# Fitting a helical minibinder to Hikeshi

This site on human Hikeshi posed a mixed chemical problem. Hydrophobic side chains lay beside charged residues and a long loop with exposed backbone groups, so a binder had to cover nonpolar surface without stranding polar atoms away from water.

Target sequence: MFGCLVAGRLVQTAAQQVAEDKFVFDLPDYESINHVVVFMLGTIPFPEGMGGSVYFSYPDSNGMPVWQLLGFVTNGKPSAIFKISGLKSGEGSQHPFGAMNIVRTPSVAQIGISVELLDSMAQQTPVGNAAVSSVDSFTQFTQKMLDNFYNFASSFAVSQAQMTPSPSEMFIPANVVLKWYENFQRRLAQNPLFW

Starting binder, 83 residues: SPIQEEFEKLMERAEYYFEFAEKYYEAGDKEWALLFFEFAARMFRKAAELAKKNNDPESYKEAIEYAEEAQKYAEEIQKELEK

Predicted complex (target, then binder):
Amino acid sequence: MFGCLVAGRLVQTAAQQVAEDKFVFDLPDYESINHVVVFMLGTIPFPEGMGGSVYFSYPDSNGMPVWQLLGFVTNGKPSAIFKISGLKSGEGSQHPFGAMNIVRTPSVAQIGISVELLDSMAQQTPVGNAAVSSVDSFTQFTQKMLDNFYNFASSFAVSQAQMTPSPSEMFIPANVVLKWYENFQRRLAQNPLFW
Amino acid sequence: SPIQEEFEKLMERAEYYFEFAEKYYEAGDKEWALLFFEFAARMFRKAAELAKKNNDPESYKEAIEYAEEAQKYAEEIQKELEK
């Protein structure tokens, strides 16, 4: 359903599903991360009138989780870049993950995605400056890289009926990520500004 | 009244998103601007529904006019993105 990308790391596509409508990615060594990219994986849209609220969680000085609303992904904006480097000193916000039994290491941050009604999402307030404008050069490059990856990977999506006993799930052949990485890397080496 | 308080809360939320969308649009970020104009329109329409339920035609008219303005900006931005 979702992917999570940090520059210089392998893309994560296997979110921990902690509820029917809630998904989590672990971010080890989170103190070295400045930006995270969240995107919709595959071609299946959110149901009509729904979207995803994106949260960031890190442990405070007592090891207690602190959750902050970063922003949103929707069918109309299926990918987004969020800045997390300034959030470690912020206060927590209301969030849907608080009482859940989520397995985590105290030194590991998390990205949480909650599938919600657009009306509910619109009543929330993201933390300031987390949603990064796409007009700066770094943001534009990263957004174009994400769009390129999403379009490439989605063209290889297969139904679970073709591969496994749970036919409602969508899958991407394992080598698609490598094909994308090699192609993007080759293009970047030929023209560092091709984006 | 509880309905009036909720109406005012929705109007404030909608105005927040409308202003946020304007700032992203002025910065050239059409995708975030589109999302936030659409959120503003949704909140203004919810406020209008409450005003109608509360039999308040002046508040209804105000909320609907703002919803239509936000939707107009969203539609214009959508057309720009499709080019």
């Amino acid at each position: 359903m979702f992917g999570c990308l940090v520059a210089g790391r392998l893309v994560q596509t296997a979110a921990q599903q902690v509820a029917e409508d809630k998904f989590v990615f672990d971010l080890p060594d989170y103190e070295s991360i400045n930006h995270v990219v969240v995107f919709m994986l595959g071609t299946i849209p959110f149901p009509e009138g729904m979207g995803g609220s994106v949260y960031f969680s890190y442990p405070d000085s007592n090891g207690m989780p602190v959750w902050q609303l970063l922003g949103f992904v929707t069918n109309g904006k299926p990918s987004a870049i969020f800045k997390i480097s300034g959030l470690k000193s912020g206060e927590g916000s209301q969030h849907p993950f608080g009482a859940m039994n989520i397995v985590r290491t105290p030194s590991v941050a998390q990205i949480g995605i909650s599938v919600e009604l657009l009306d509910s999402m619109a009543q929330q307030t993201p933390v300031g400056n987390a949603a990064v404008s796409s007009v700066d050069s770094f943001t534009q490059f990263t957004q174009k890289m994400l769009d390129n990856f999403y379009n490439f990977a989605s063209s290889f999506a297969v139904s679970q009926a073709q591969m496994t006993p749970s036919p409602s799930e969508m899958f991407i052949p394992a080598n698609v990520v490598l094909k994308w990485y090699e192609n993007f890397q080759r293009r970047l080496a030929q023209n560092p500004l091709f984006w | 009244s509880p309905i009036q308080e909720e109406f005012e809360k929705l109007m404030e939320r909608a105005e927040y998103y409308f202003e946020f969308a304007e700032k992203y649009y002025e910065a050239g970020d059409k995708e975030w601007a589109l999302l936030f104009f659409e959120f503003a329109a949704r909140m203004f329409r919810k406020a209008a529904e409450l005003a109608k339920k509360n039999n308040d035609p002046e508040s209804y008219k105000e909320a609907i006019e703002y919803a239509e303005e936000a939707q107009k900006y969203a539609e214009e931005i959508q057309k720009e993105l499709e080019k």

All complexes here were modelled, and all binding outcomes were predicted from them rather than measured.

Initially, the binder's first helix offered R13, Y17 and Y24 to the target's A122–S133 stretch. Its second helix laid L35, F36 and F39 against target F72, flanked by salt bridges from binder E31 to target K77 and binder R42 to target D119. Each mutant carried swaps in the binder and was compared with the reference, the best design up to that point.

## F39L and M43Y

The F39L/M43Y mutant was predicted to bind far less avidly than the starting design. In the second helix, F39 had covered target F72, M121 and A122, while M43 had met A122 and Q123. Shrinking one side chain and enlarging the other may have spoiled the fit, but the mutant could not be placed reliably on the target.

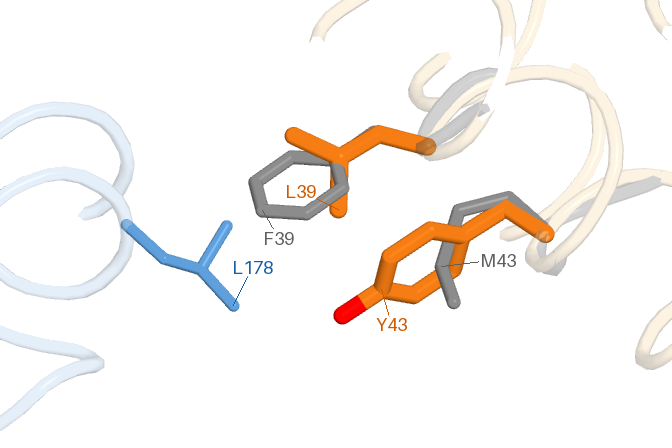
F39L and M43Y near target L178, with the old binder laid onto the new pose, old side chains gray, new ones orange and the target residue blue. Throughout, dashed lines are the polar contacts of just the one model drawn; some don't hold up in repeat predictions, and the text doesn't count them.

## L35M and R42M

All told, the L35M/R42M mutant was expected to bind more weakly. L35 had rested on target F72, T74 and K77, and R42 had touched L118 while pairing with D119. Methionine cannot form that salt bridge, a plausible cost, although the pose was uncertain and neither swap was isolated.

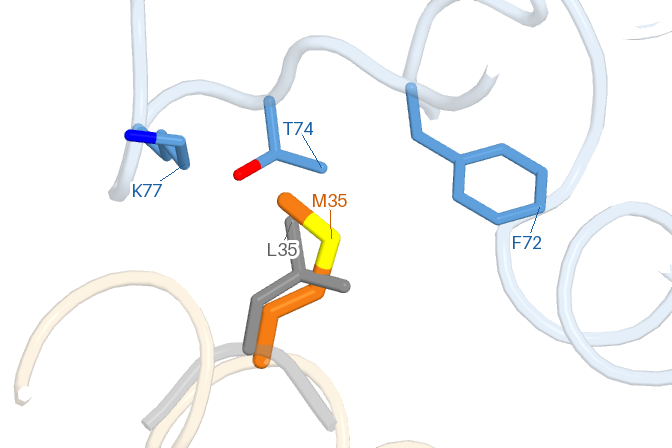
L35M with target F72, T74 and K77.

## F20W and A27L

After F20W and A27L, the predicted affinity was higher. In the first helix, F20 had lacked a lasting partner, whereas the larger W20 reached target P126. A27 had grazed target V135, and L27 made no stable contact. Elsewhere, binder F39 gained target L118. Ring packing against proline may have helped, and both swaps entered the reference.

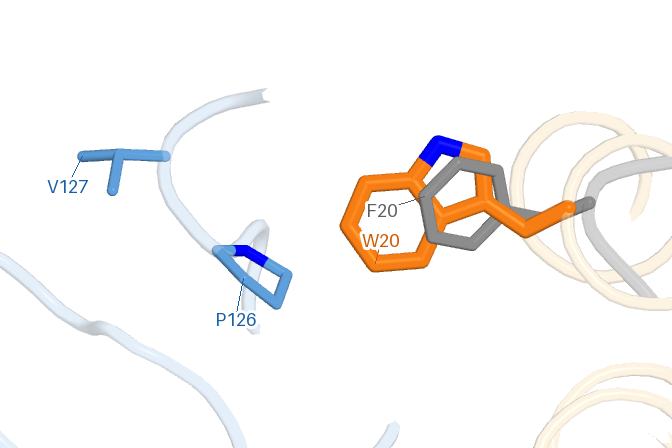
F20W with target P126 and V127.

## K9R, W32Y and M43L

With K9R, W32Y and M43L introduced, the computed affinity rose slightly. In the second helix, W32 had touched target K77, A80, F82 and A131 and hydrogen-bonded to the V132 backbone. Y32 kept K77 and bonded to the F72 backbone instead. L43 retained target A122 but not Q123, and position 9 stayed out of contact. All three swaps were carried forward, their separate contributions unknown.

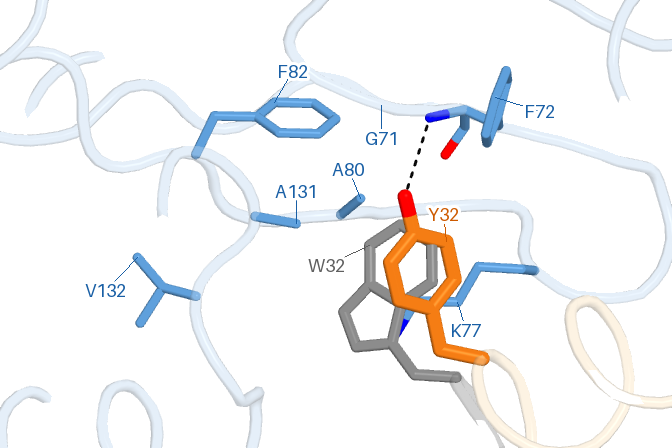
W32Y with target F72, K77, A80, F82, A131 and V132.

## R9K, F36Y and L43I

The R9K/F36Y/L43I mutant was predicted to bind less avidly than the reference. Position 9 remained free, Y36 still met target F72, and I43 still met target A122. The contacts did not explain the loss, though an added hydroxyl or a β-branched helix residue might have fitted poorly.

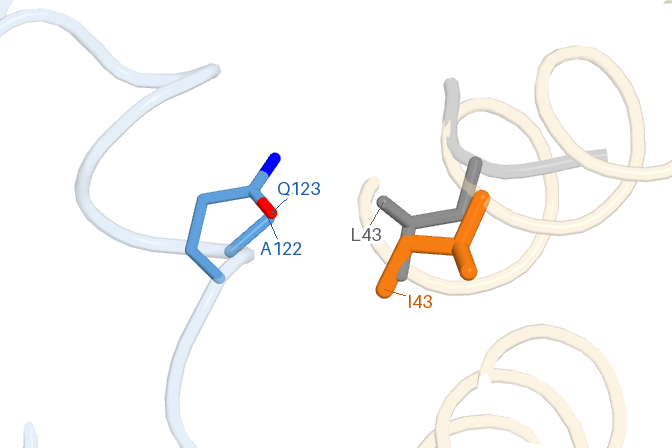
L43I with target A122 and Q123.

## R9K, Y16R and K30Y

Overall, the R9K/Y16R/K30Y mutant was expected to bind more weakly. In the first helix, Y16 had leaned on target T125, but R16 found no regular partner, and positions 9 and 30 had none before or after. Binder D29 also lost its salt bridge to target K77. A flexible, charged side chain may have covered the target loop less well than a ring.

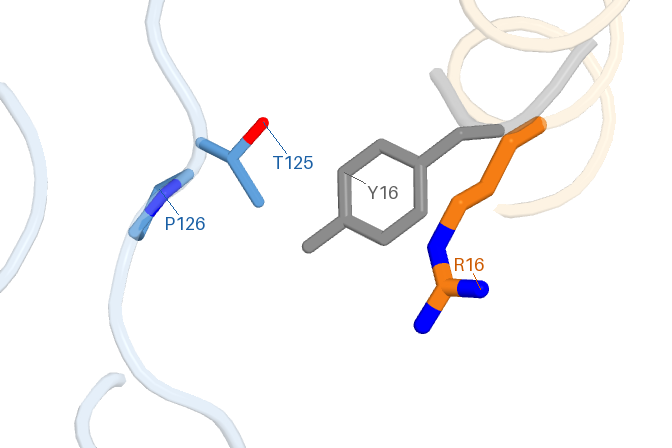
Y16R with target T125 and P126.

## R9K, Y16W and Y17H

After R9K, Y16W and Y17H, the modelled affinity was lower. W16 touched target P126 as well as T125. H17 kept tyrosine's hydrogen bond to the target Q124 backbone but gave up packing against F72 and A122. With neighbours changed together, the loss could not be assigned to either.

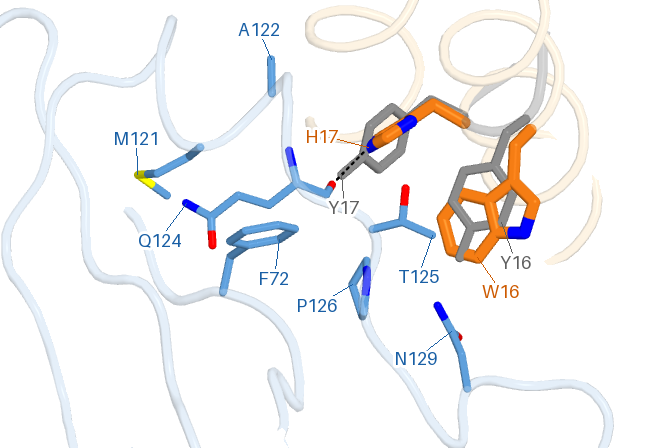
Y17H and Y16W with target F72, A122, Q124, T125 and P126.

## R9K and L10W

With R9K and L10W introduced, the predicted affinity held roughly steady. Unlike leucine, W10 reached from the first helix to target Q123, while binder D29 lost its hydrogen bond to target S134. Gains and losses may have cancelled, and the reference stayed unchanged.

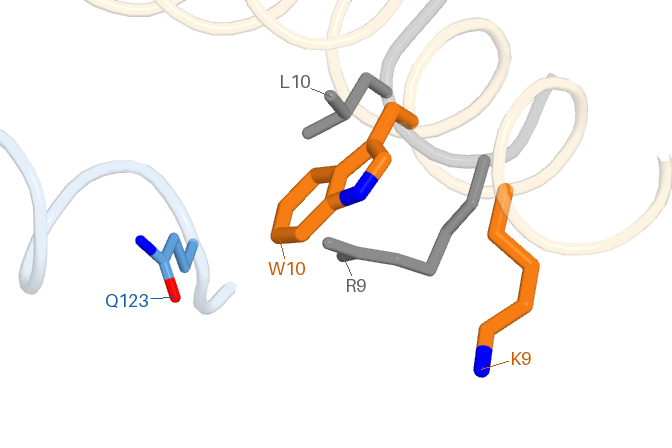
L10W and R9K with target Q123.

## R9K and L27W

The R9K/L27W mutant was predicted to bind more avidly and became the reference. At the end of the first helix, L27 had touched target S133. W27 spread over V132 and S133, and its backbone hydrogen-bonded to S134. The broad indole was the likelier contributor, since position 9 remained outside the interface.

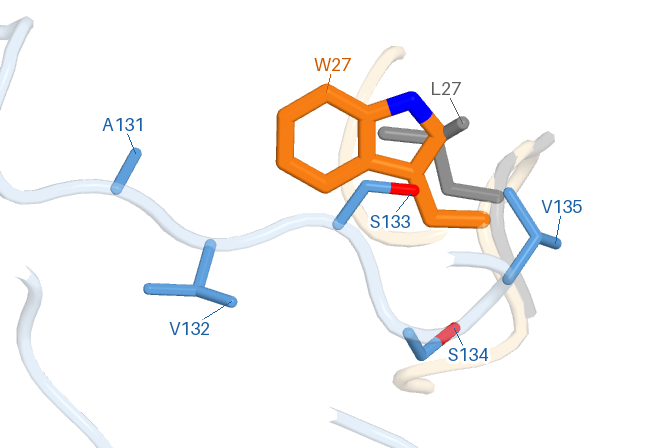
L27W with target A131 through V135.

## Y17N and W27L

All told, the Y17N/W27L mutant was expected to bind far more weakly. Y17 had packed against target F72, A122, T125 and P126 and bonded to the Q124 backbone, whereas the small N17 only bonded to the A122 backbone. L27 merely brushed target V135. Removing both rings probably left too much surface uncovered.

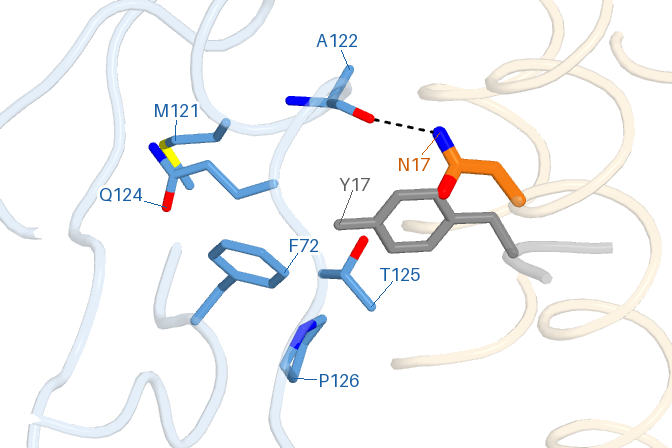
Y17N with target F72, A122, Q124, T125 and P126.

## Y24F and W27L

After Y24F and W27L, the computed affinity was lower. In the first helix, Y24 had skimmed target A131 and V132, and F24 skimmed only A131. L27 lost tryptophan's hold on target V132 through S134. That was the more visible change, but either swap could have contributed.

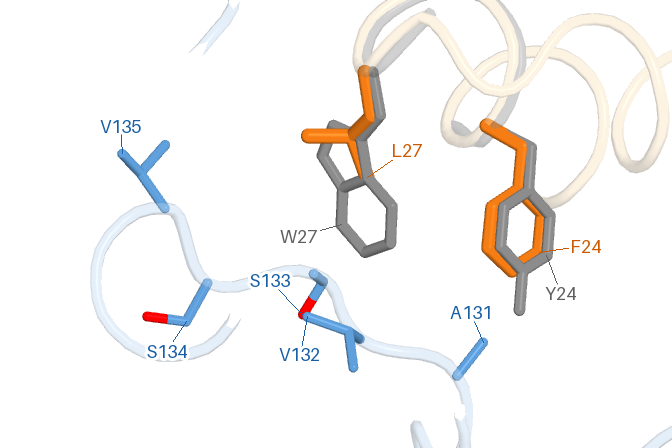
W27L and Y24F with target A131 through V135.

## Y17F

With Y17F introduced, the predicted affinity was about the same, and the swap was not kept. F17 preserved the packing against target F72, A122, T125 and P126 but, lacking a hydroxyl, lost the Q124 backbone bond. Either that bond was worth little, or new contacts from binder Y16 and W20 to target G128 compensated.

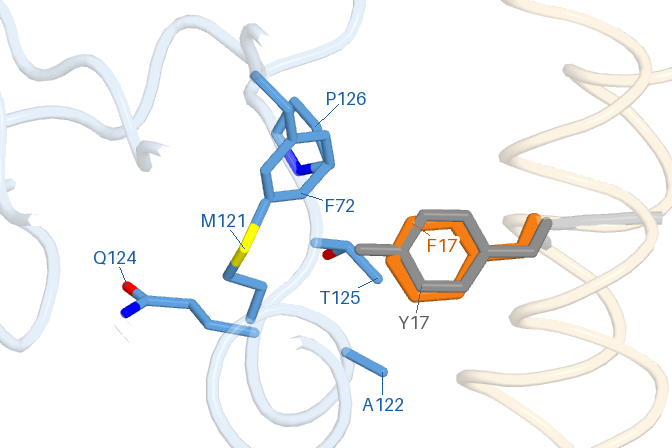
Y17F with target F72, A122, Q124, T125 and P126.

## Y17H

The Y17H mutant was predicted to bind far more avidly and became the reference. H17 released target F72 and P126, stayed against T125, and hydrogen-bonded to the backbones of both A122 and Q124. Binder W20, Y32 and F36 gained target G128, A80 and P126, respectively.

The compact, polar ring may have satisfied the backbone while letting its neighbours settle closer. Context apparently mattered: in the earlier mutant containing W16 and L27, H17 had bonded only to Q124, and predicted affinity had fallen.

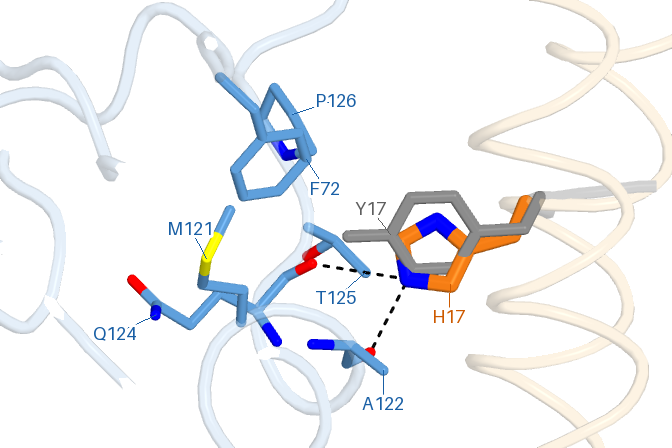
Y17H with target F72, A122, Q124, T125 and P126.

## R13S and W27N

Overall, the R13S/W27N mutant was expected to bind far more weakly. R13 had hydrogen-bonded to target Q123 and touched T125, while W27 had covered A131 through S133. Short polar replacements probably lacked that reach, although no dependable pose emerged to confirm it.

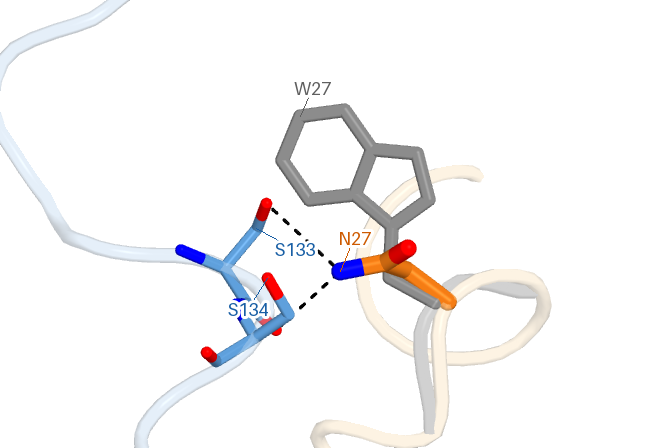
W27N with target S133 and S134, the old binder laid onto the new pose.

## Y24F

After Y24F alone, the modelled affinity was far lower. Both rings only grazed target A131 and V132, so direct contacts did not explain the hydroxyl's value. Elsewhere, binder Y16 lost its bond to the target P126 backbone and binder R13 left target T125, suggesting a subtle shift of the first helix.

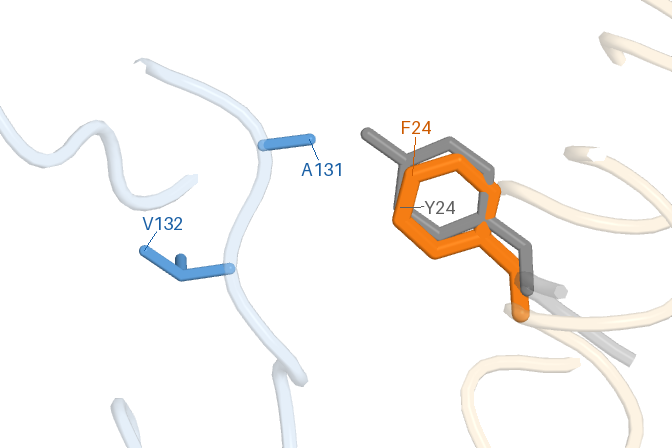
Y24F with target A131 and V132.

## H17Y and W27Y

With H17Y and W27Y introduced, the predicted affinity fell sharply. Y17 recovered its broad packing but lacked the bond to the target A122 backbone. Y27 touched target V135 instead of A131 through S133. Undoing Y17H could alone account for a large loss, leaving the cost of W27Y uncertain.

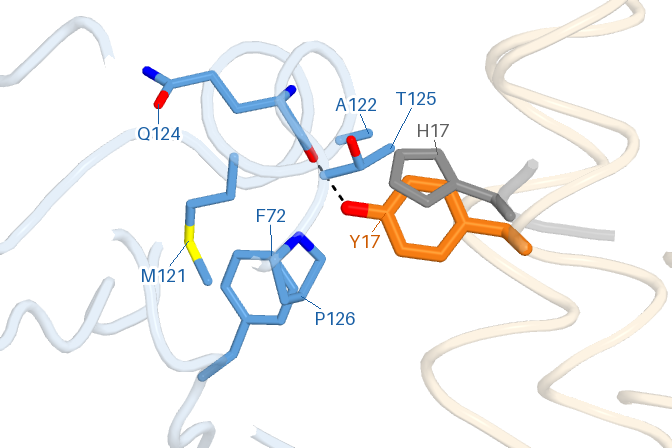
H17Y with target F72, A122, Q124, T125 and P126.

## H17Y, W27L and R45K

The H17Y/W27L/R45K mutant was predicted to bind far less avidly than the reference. Y17 again lacked the bond to target A122, and L27 only brushed target S133 and Q140. Position 45, in the second helix, had no lasting partner in either form, so the two reversions were the likelier causes.

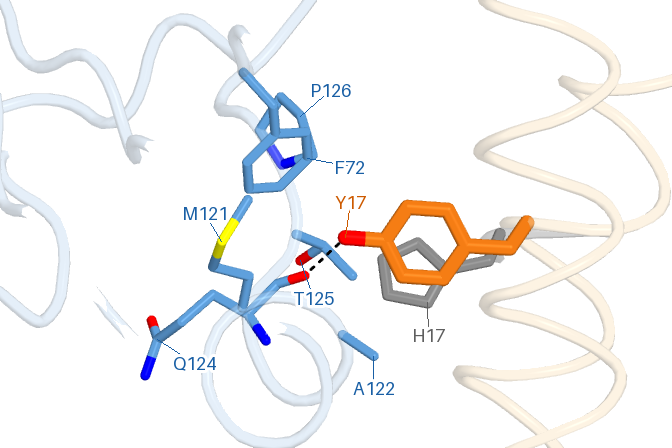
H17Y with target F72, M121, A122, Q124 and T125.

## The resulting design

The best design was the reference established by the single Y17H swap. It differed from the start by Y17H, F20W, A27W, W32Y and M43L, and was predicted to bind far more strongly, with a confidently modelled interface.

Final sequence: SPIQEEFEKLMERAEYHFEWAEKYYEWGDKEYALLFFEFAARLFRKAAELAKKNNDPESYKEAIEYAEEAQKYAEEIQKELEK

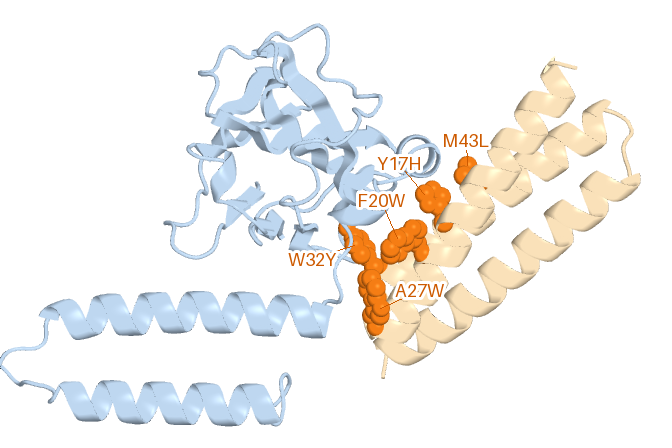
The final complex, with the target pale blue, the binder pale orange and side chains that differ from the start as orange spheres.

## What Hikeshi wants from a binder

Along the target's long loop, the predictions favored rings from the binder's first helix: Y16 beside T125, W20 over G128 and A131, and W27 across A131 through S133. With these in place, position 17 did best as a histidine bonding to the target backbone, and position 24 needed its tyrosine hydroxyl despite little direct contact. Those two preferences rested on single swaps and were the best supported.

On the second helix, the favored design gathered Y32 and the nonpolar L35, F36 and F39 around target F72, with L43 on target A122. At the edges, binder R13, D29 and R42 supplied polar partners for target Q123, K77 and D119, respectively.

The predictions argued against phenylalanine at binder position 24 and smaller residues at 27. Less directly, because the swaps came in groups, they discouraged serine at 13, arginine or tryptophan at 16, asparagine at 17, and disturbing the nonpolar patch or salt bridge of the second helix.